# Mutating an antibody Fv against janus-B

The target is the sex-regulated protein janus-B (janB) of Drosophila pseudoobscura pseudoobscura.

Target sequence: MKILNCFSLIGQCAKPILRTYTSPAADLLKLPRVDIKEGKLRYLLLSVYIHGETKHARTVVRGWNTDSHDDIYYKNVRAMEKLGLCTKCLGGGKMDNDESARKIKIHGSCKTFGAANHHKTKEILLSSSKYKNFNITVKK

Starting design: VH: EVQLVESGGGLVKPGGSLRLSCAASGFTFSDYSMSWVRQTPEKRLEWVAYISYGGSYTYFPDSVQGRFTISRDNAKNSLYLQMNSLRAEDTAVYYCTRDEWGDYEGFDYWGQGTTVTVSS VL: DIVMTQTPLSLSVTPGQPASISCKSSQSLLDSDGKTYLNWYLQKPGQSPQLLIYEVSNRFSGVPDRFSGSGSGTDFTLKISRVEAEDVGVYYCMQGTHFPYTFGGGTKVEIK

Predicted structure:
Amino acid sequence: MKILNCFSLIGQCAKPILRTYTSPAADLLKLPRVDIKEGKLRYLLLSVYIHGETKHARTVVRGWNTDSHDDIYYKNVRAMEKLGLCTKCLGGGKMDNDESARKIKIHGSCKTFGAANHHKTKEILLSSSKYKNFNITVKK
Amino acid sequence: EVQLVESGGGLVKPGGSLRLSCAASGFTFSDYSMSWVRQTPEKRLEWVAYISYGGSYTYFPDSVQGRFTISRDNAKNSLYLQMNSLRAEDTAVYYCTRDEWGDYEGFDYWGQGTTVTVSS
Amino acid sequence: DIVMTQTPLSLSVTPGQPASISCKSSQSLLDSDGKTYLNWYLQKPGQSPQLLIYEVSNRFSGVPDRFSGSGSGTDFTLKISRVEAEDVGVYYCMQGTHFPYTFGGGTKVEIK
């Protein structure tokens, strides 16, 4: 349990109520790959996987205008646990998402989880229908 | 050389409106977020508006929220502050300021300022 | 809003002597990105403010090396190793870690 980076503090990861309606595999495939707000954001790059099955992990981008990267992490961990899914943070950073300019600037790091691979984040954004035509730059 | 030149200040009665302008030169205007900062007669500095480099994201402190709007025209290298429902406490010198993306969350270049006086 | 408290309110310095200005914030200015967005500005008589120091200790372009910044968390200091006549004016600290951005009340530096 603890070696899988699931938060054992709440214990909800072990017995999801939603299993009778969908499988964790289906829920994993339906997760939005990109969920970012507009504006100046903190973001995390997250690996989401079925508990105990890291070979089928899906990498997702989550960017919100909160005061802390930890807020983004804990909110996402709680949401994934309700689906029977575990979350590992691959690092973080900051974004400036100006959608009217169709521009995203990516930079920075997260103190708790280190810097994300911003080029991977850019690839994921460009794979999405909303952001595929954006000018996305990475600054060190 | 970075230059920011404000205009549009003046005397206005409480409840009135003014529109400030800022002309930018010496840099690629569309690459920078911009802000307005005011200095009260007591010489206190207060940030009053922020706009992203494309104009899609704006931010205001509570003291002016709902009364001020900020806009930009990147084709004209111009920044604007629309001030409505003006109050005596809005009396200040208003500075146009530039923000550098990523490094110093704040204002690297300032204009010379334009004076707004709100009195009956 | 984050309150920024500067001390002293004014400072008279003999030319060539050091000066030190304190800035304290009501909350930590350490961002979750690991950086501390604390800036220093100088407003010379009759001029607009100009950036001196960003991110606690980095001198902005063209700023002489007699200016240095230090500090962490809630406590920050600007030092002038040898005050010159051109250094007179009002010094402001500013935090950019938390919205809204807020300034200190200012410290007036004069030559004695």
């Amino acid at each position: 349990m603890k070696i899988l980076n699931c938060f054992s503090l709440i214990g909800q990861c072990a017995k999801p109520i939603l299993r009778t309606y969908t499988s964790p595999a289906a829920d994993l495939l339906k997760l939005p790959r990109v969920d970012i707000k507009e504006g100046k954001l903190r973001y995390l790059l997250l690996s989401v996987y079925i508990h105990g099955e890291t070979k089928h992990a899906r990498t997702v981008v989550r960017g919100w205008n909160t005061d802390s990267h930890d807020d983004i992490y804990y909110k996402n961990v709680r949401a994934m646990e309700k689906l029977g899914l575990c979350t590992k943070c691959l690092g973080g950073g900051k974004m400036d998402n100006d959608e009217s300019a169709r521009k995203i600037k990516i930079h920075g790091s997260c103190k708790t989880f280190g810097a994300a691979n911003h080029h991977k984040t850019k690839e994921i954004l460009l794979s999405s229908s909303k952001y595929k035509n954006f000018n996305i730059t990475v600054k060190k | 050389e970075v230059q920011l030149v404000e205009s549009g200040g003046g005397l206005v009665k409480p409840g009135g409106s003014l529109r400030l302008s800022c002309a930018a030169s010496g840099f690629t205007f569309s690459d920078y977020s911009m802000s307005w900062v005011r200095q009260t007669p007591e010489k206190r500095l207060e940030w009053v508006a922020y706009i992203s480099y494309g104009g899609s994201y704006t931010y205001f402190p509570d003291s002016v929220q709902g009364r001020f709007t900020i806009s930009r025209d990147n084709a004209k290298n111009s920044l604007y502050l629309q001030m409505n429902s003006l109050r005596a406490e809005d009396t200040a010198v208003y500075y146009c300021t530039r923000d550098e993306w990523g490094d110093y969350e704040g204002f690297d270049y300032w204009g010379q300022g334009t004076t707004v006086t709100v009195s009956s | 809003d984050i309150v920024m408290t500067q001390t002293p309110l004014s400072l008279s310095v003999t030319p060539g002597q050091p000066a030190s200005i304190s800035c304290k914030s009501s909350q930590s200015l350490l961002d979750s990105d690991g950086k501390t967005y604390l800036n220093w500005y100088l407003q010379k008589p009759g001029q607009s403010p100009q950036l001196l120091i960003y991110e606690v200790s980095n001198r902005f372009s063209g700023v002489p090396d007699r200016f240095s910044g230090s500090g962490s968390g809630t406590d920050f200091t600007l030092k002038i190793s040898r005050v010159e006549a051109e250094d007179v004016g009002v010094y402001y600290c500013m935090q950019g870690t938390h919205f809204p951005y807020t300034f200190g009340g200012g410290t007036k530096v004069e030559i004695k």

The starting Fv has no reliably predicted position on the target. Nothing here is measured: all structures and outcomes are computed predictions.

Binder residues are marked HC (heavy chain) or LC (light chain), and unmarked residues belong to the target. Numbering runs sequentially along each chain, without an antibody scheme. Each mutant is built on and compared with the baseline, the best design so far.

1. HC T97A and HC D99E alter the base of CDR-H3, where the original residues have no assignable contacts. With these mutations, the binder is predicted to bind far more readily. It takes a defined pose in which HC E99 forms a salt bridge with K40, while HC A97 makes no lasting contact. Glutamate's extra reach may help, though the two effects cannot be separated. This mutant becomes the baseline.

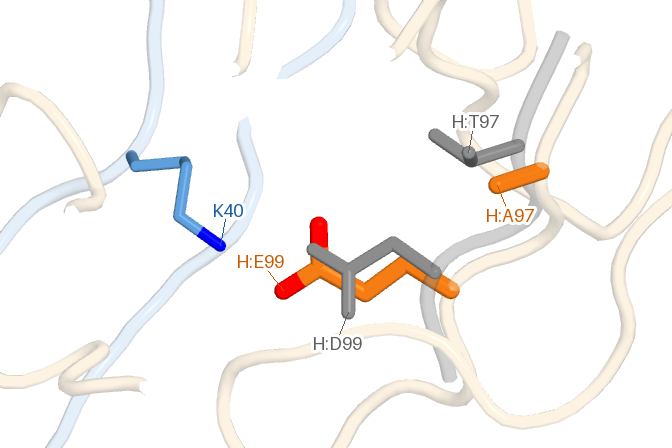
HC D99E and HC T97A with target K40, showing old side chains in gray, new ones in orange and target residues in blue. These views use one predicted model apiece and draw its polar contacts as dashes; the text follows the consensus of the predictions, so the two can differ.

2. HC Y104W, LC K35Y and LC Y101W replace two residues without steady contacts and one, LC Y101, that grazes K40. This mutant is a worse predicted binder than the baseline and is dropped. Both tryptophans merely brush K40, and LC Y35 finds no partner. The HC G102 backbone gains a hydrogen bond to H107, but HC Y53 stops packing against D96 and LC D33 loses its backbone bond to S109. The added bulk may shift neighboring loops.

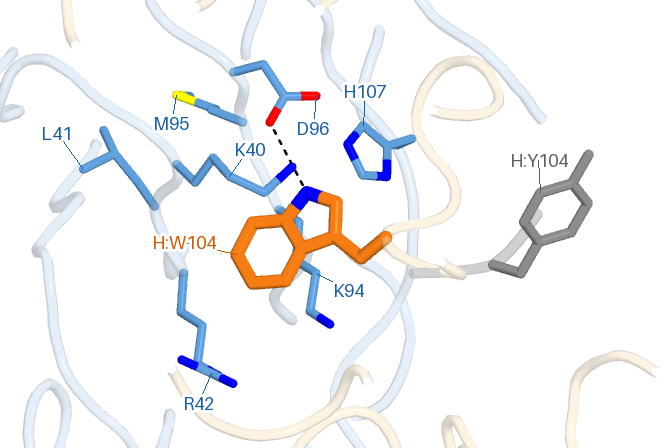
HC Y104W with target K40, R42, K94 and H107, the old binder overlaid on the new pose.

3. HC Y53D replaces a CDR-H2 tyrosine that hydrogen-bonds to the backbones of D96 and K103 and lies against D96, D98, A101, K103 and K105. Predicted binding goes down, and the baseline stays. The aspartate forms salt bridges with K103 and K105 but sits near the negative D96 and D98. Repulsion and lost ring packing probably outweigh the new ion pairs.

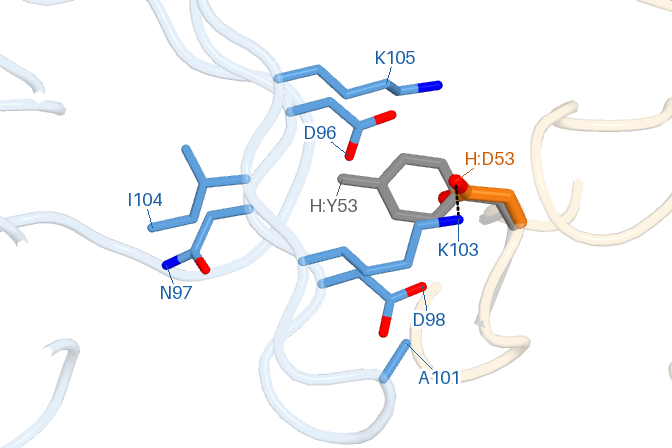
HC Y53D with target D96, D98, K103 and K105.

4. HC S33T, HC Y104W and LC Y101W change positions whose only contact is LC Y101's light touch on K40. In this model, they appear to leave the binder worse at binding, so none is kept. HC G102 again bonds to H107, and the new side chains engage no more than the old. The contacts do not explain the decline.

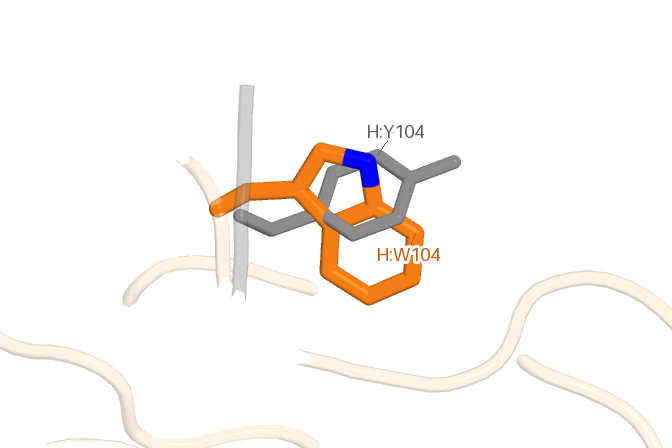
HC Y104W, with no target residue near enough to draw.

5. HC Y104W and LC Y101W now come alone, replacing one tyrosine clear of the target and one skimming K40. The binder is expected to bind about as before, and the baseline stands. Neither larger ring adds a contact. By comparison, LC K35Y and HC S33T seem responsible for the declines in mutants 2 and 4, at least alongside these tryptophans.

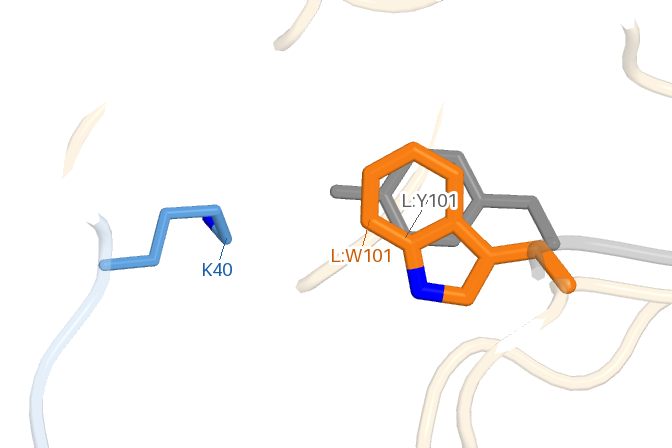
LC Y101W with target K40.

6. HC E99Y and LC Y101W replace the glutamate paired with K40 and the tyrosine grazing it. The mutant is a better modelled binder and becomes the baseline. HC Y99 hydrogen-bonds to K40, while LC W101 remains marginal. Elsewhere, HC S56 bonds to S100, HC Y57 bonds to D96, and HC W101 settles against K94. The pair may seat the loops better while keeping a polar partner for K40.

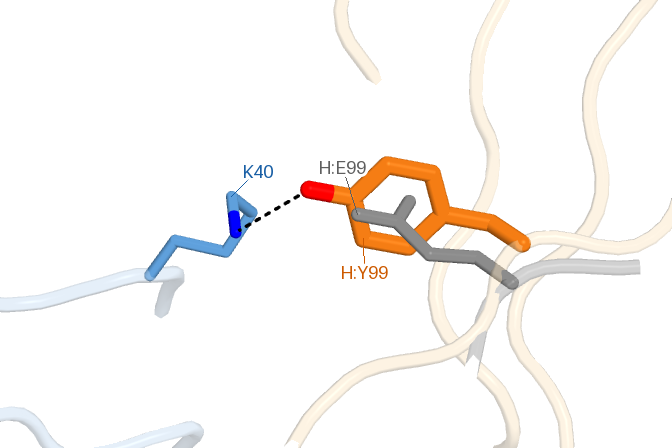
HC E99Y with target K40.

7. HC Y53E, HC S56V and HC Y99D replace the ring spanning D96 and K103, a serine bonded to E38 and S100, and the tyrosine bonded to K40. Computed binding falls sharply against the baseline, which is retained. No dependable pose remains, so new contacts cannot be read. A carboxylate at HC 53 may again meet repulsion, compounded here by the other lost hydrogen bonds.

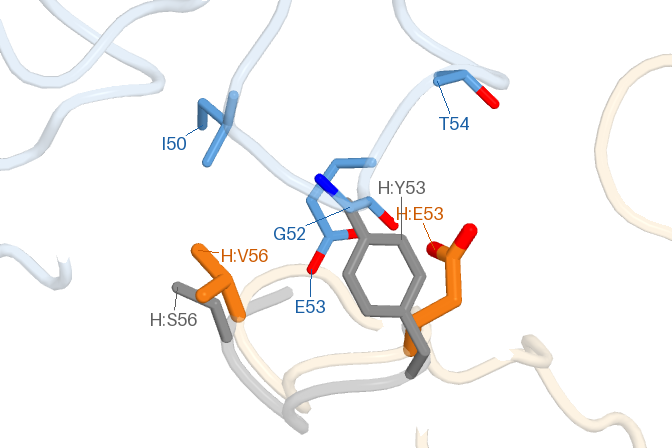
HC Y53E and HC S56V with target I50, G52, E53 and T54, the old binder overlaid on the new pose.

8. HC Y104L and LC H98R change two residues with no persistent target contact. In the model, the pair appears to improve binding, and both carry forward. HC L104 stays clear of the target, LC R98 just reaches D67, and LC F99 now rests against K40. A long, positive side chain plausibly suits the acidic D67, although the leucine may also contribute.

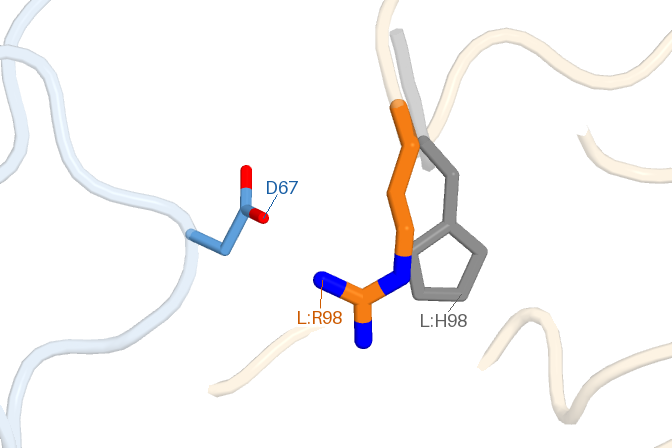
LC H98R with target D67.

9. LC T97E, LC R98H and LC F99Y alter CDR-L3 residues that respectively graze R42, graze D67 and press against K40. The mutant is predicted to bind about as readily as the baseline and is not adopted. LC E97 forms a salt bridge with R42, but LC H98 loses D67 and LC Y99 scarcely meets K40. Gains and losses may cancel.

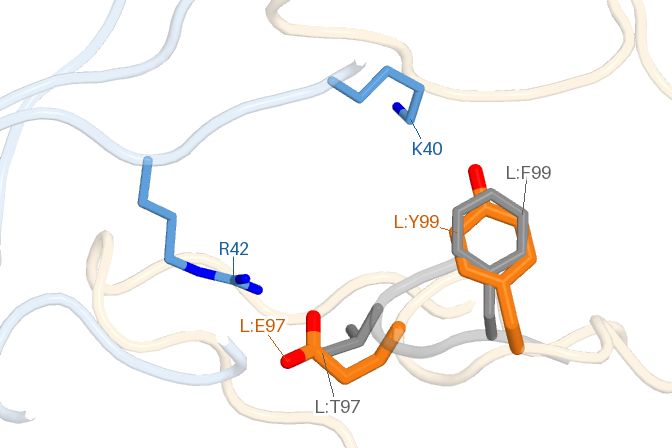
LC T97E and LC F99Y with target K40 and R42.

10. LC G96S and LC T97E replace a glycine without steady contact and the threonine grazing R42. This mutant is a better predicted binder and takes over as baseline. LC E97 pairs with R42 and LC R98 lies against D67, although LC S32 loses its hydrogen bond to R42. Matching charges offer a likely explanation, but LC S96, which has no stable partner, could help by shaping the loop.

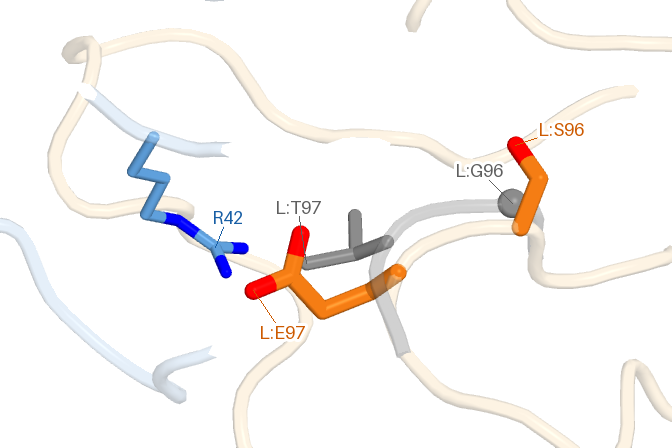
LC T97E and LC G96S with target R42.

11. LC R98N replaces an arginine that sits near the like-charged R42 and holds D67 through a salt bridge, packing and a hydrogen bond to its backbone. Modelled binding is down against the baseline, so arginine stays. The shorter, neutral asparagine only brushes R42 and D67. This single mutation suggests that holding D67 is worth any repulsion from R42.

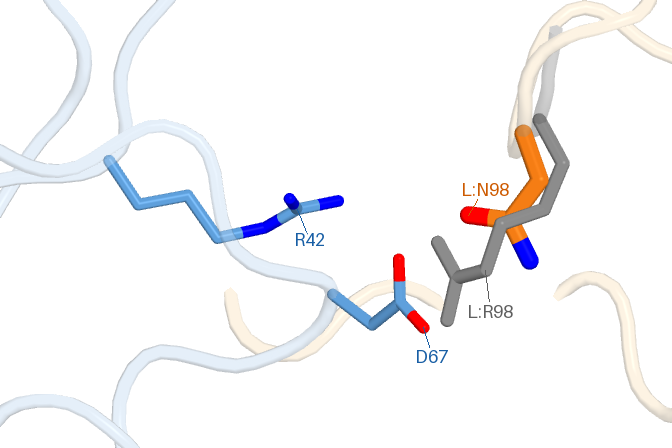
LC R98N with target R42 and D67.

12. HC D103Y, HC G106A and LC F99Y change an aspartate skimming H107, a glycine without lasting contact and the ring against K40. In this model, they appear to leave the binder far worse at binding, and all are discarded. The pose becomes uncertain, leaving no contacts to explain why. Mutant 9 keeps its pose with LC F99Y, which casts some suspicion on the CDR-H3 mutations.

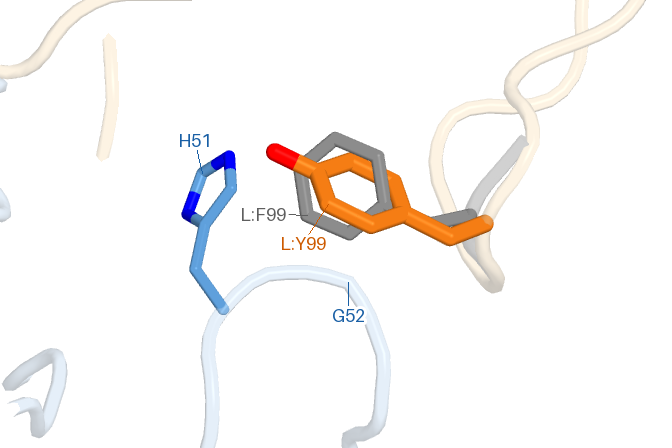
LC F99Y with target H51 and G52, the old binder overlaid on the new pose.

13. HC Y57Q, HC E105K and LC D31E come together. HC Y57 covers E38, G39 and K40 and bonds to D96, HC E105 pairs with K40, and LC D31 bridges R42 and K94. The binder is now expected to bind far less readily, and the baseline holds. No trustworthy pose emerges. Charge reversal beside K40 is a plausible cause, but so are the missing ring and the lengthened acid.

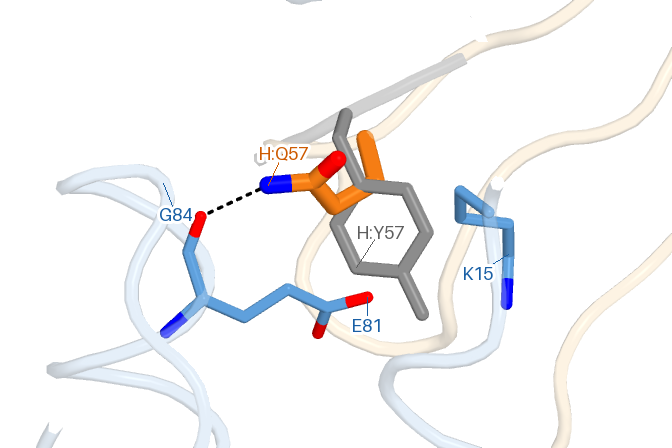
HC Y57Q with target K15, E81 and G84, the old binder overlaid on the new pose.

14. HC D103E, HC G106A and LC R98H replace the aspartate near H107, the unengaged glycine and the arginine holding D67. The mutant is a slightly worse computed binder than the baseline and is set aside. HC E103 still only skims H107, neither HC A106 nor LC H98 makes steady contact, and LC D33 loses its backbone bond to S109. Releasing D67 may be the cost, as in mutant 11. The pose survives HC G106A here, pointing tentatively to HC D103Y in mutant 12.

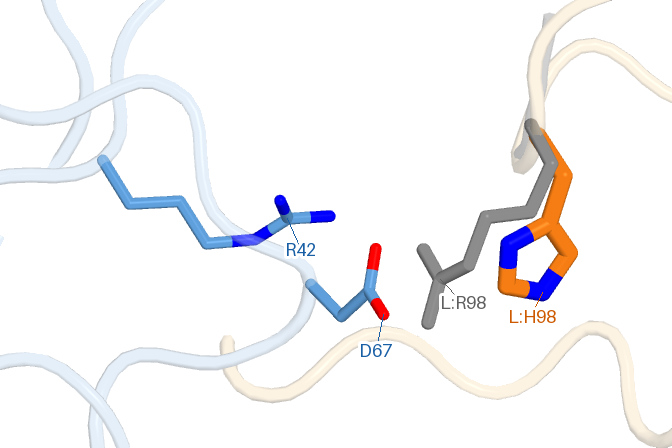
LC R98H with target R42 and D67.

The best design is mutant 10, with a confidently modelled interface and far better predicted binding than the start. It carries HC T97A, HC D99Y, HC Y104L, LC G96S, LC T97E, LC H98R and LC Y101W.

Final design: VH: EVQLVESGGGLVKPGGSLRLSCAASGFTFSDYSMSWVRQTPEKRLEWVAYISYGGSYTYFPDSVQGRFTISRDNAKNSLYLQMNSLRAEDTAVYYCARYEWGDLEGFDYWGQGTTVTVSS VL: DIVMTQTPLSLSVTPGQPASISCKSSQSLLDSDGKTYLNWYLQKPGQSPQLLIYEVSNRFSGVPDRFSGSGSGTDFTLKISRVEAEDVGVYYCMQSERFPWTFGGGTKVEIK

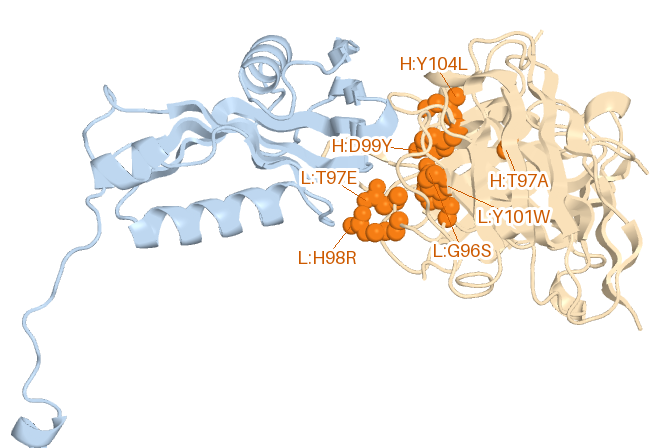
The final complex, with the target pale blue, the binder pale orange and side chains that differ from the start as orange spheres.

Against janus-B, the predictions favor aromatic rings over the target's mixed-charge strands: HC Y53 across D96, D98, K103 and K105, and HC W101 across K94 to D96 and K105 to H107. Nearby, small HC S52, HC G54, HC G55 and HC S56 supply hydrogen bonds to D98. Around K40, the favored arrangement combines an acid at HC E105, a hydroxyl at HC Y99 and rings at HC Y50, HC Y57 and LC F99.

On the light chain, the predictions favor complementary charges: acidic LC D31, LC D33 and LC E97 facing the R42 and K94 pair, and LC R98 reaching D67. They disfavor an acid at HC 53, a shorter neutral residue at LC 98, and combinations that strip rings and polar partners from around K40. Positions without steady contacts, such as HC S33 and LC K35, also deserve care, since mutating them can lower predicted binding.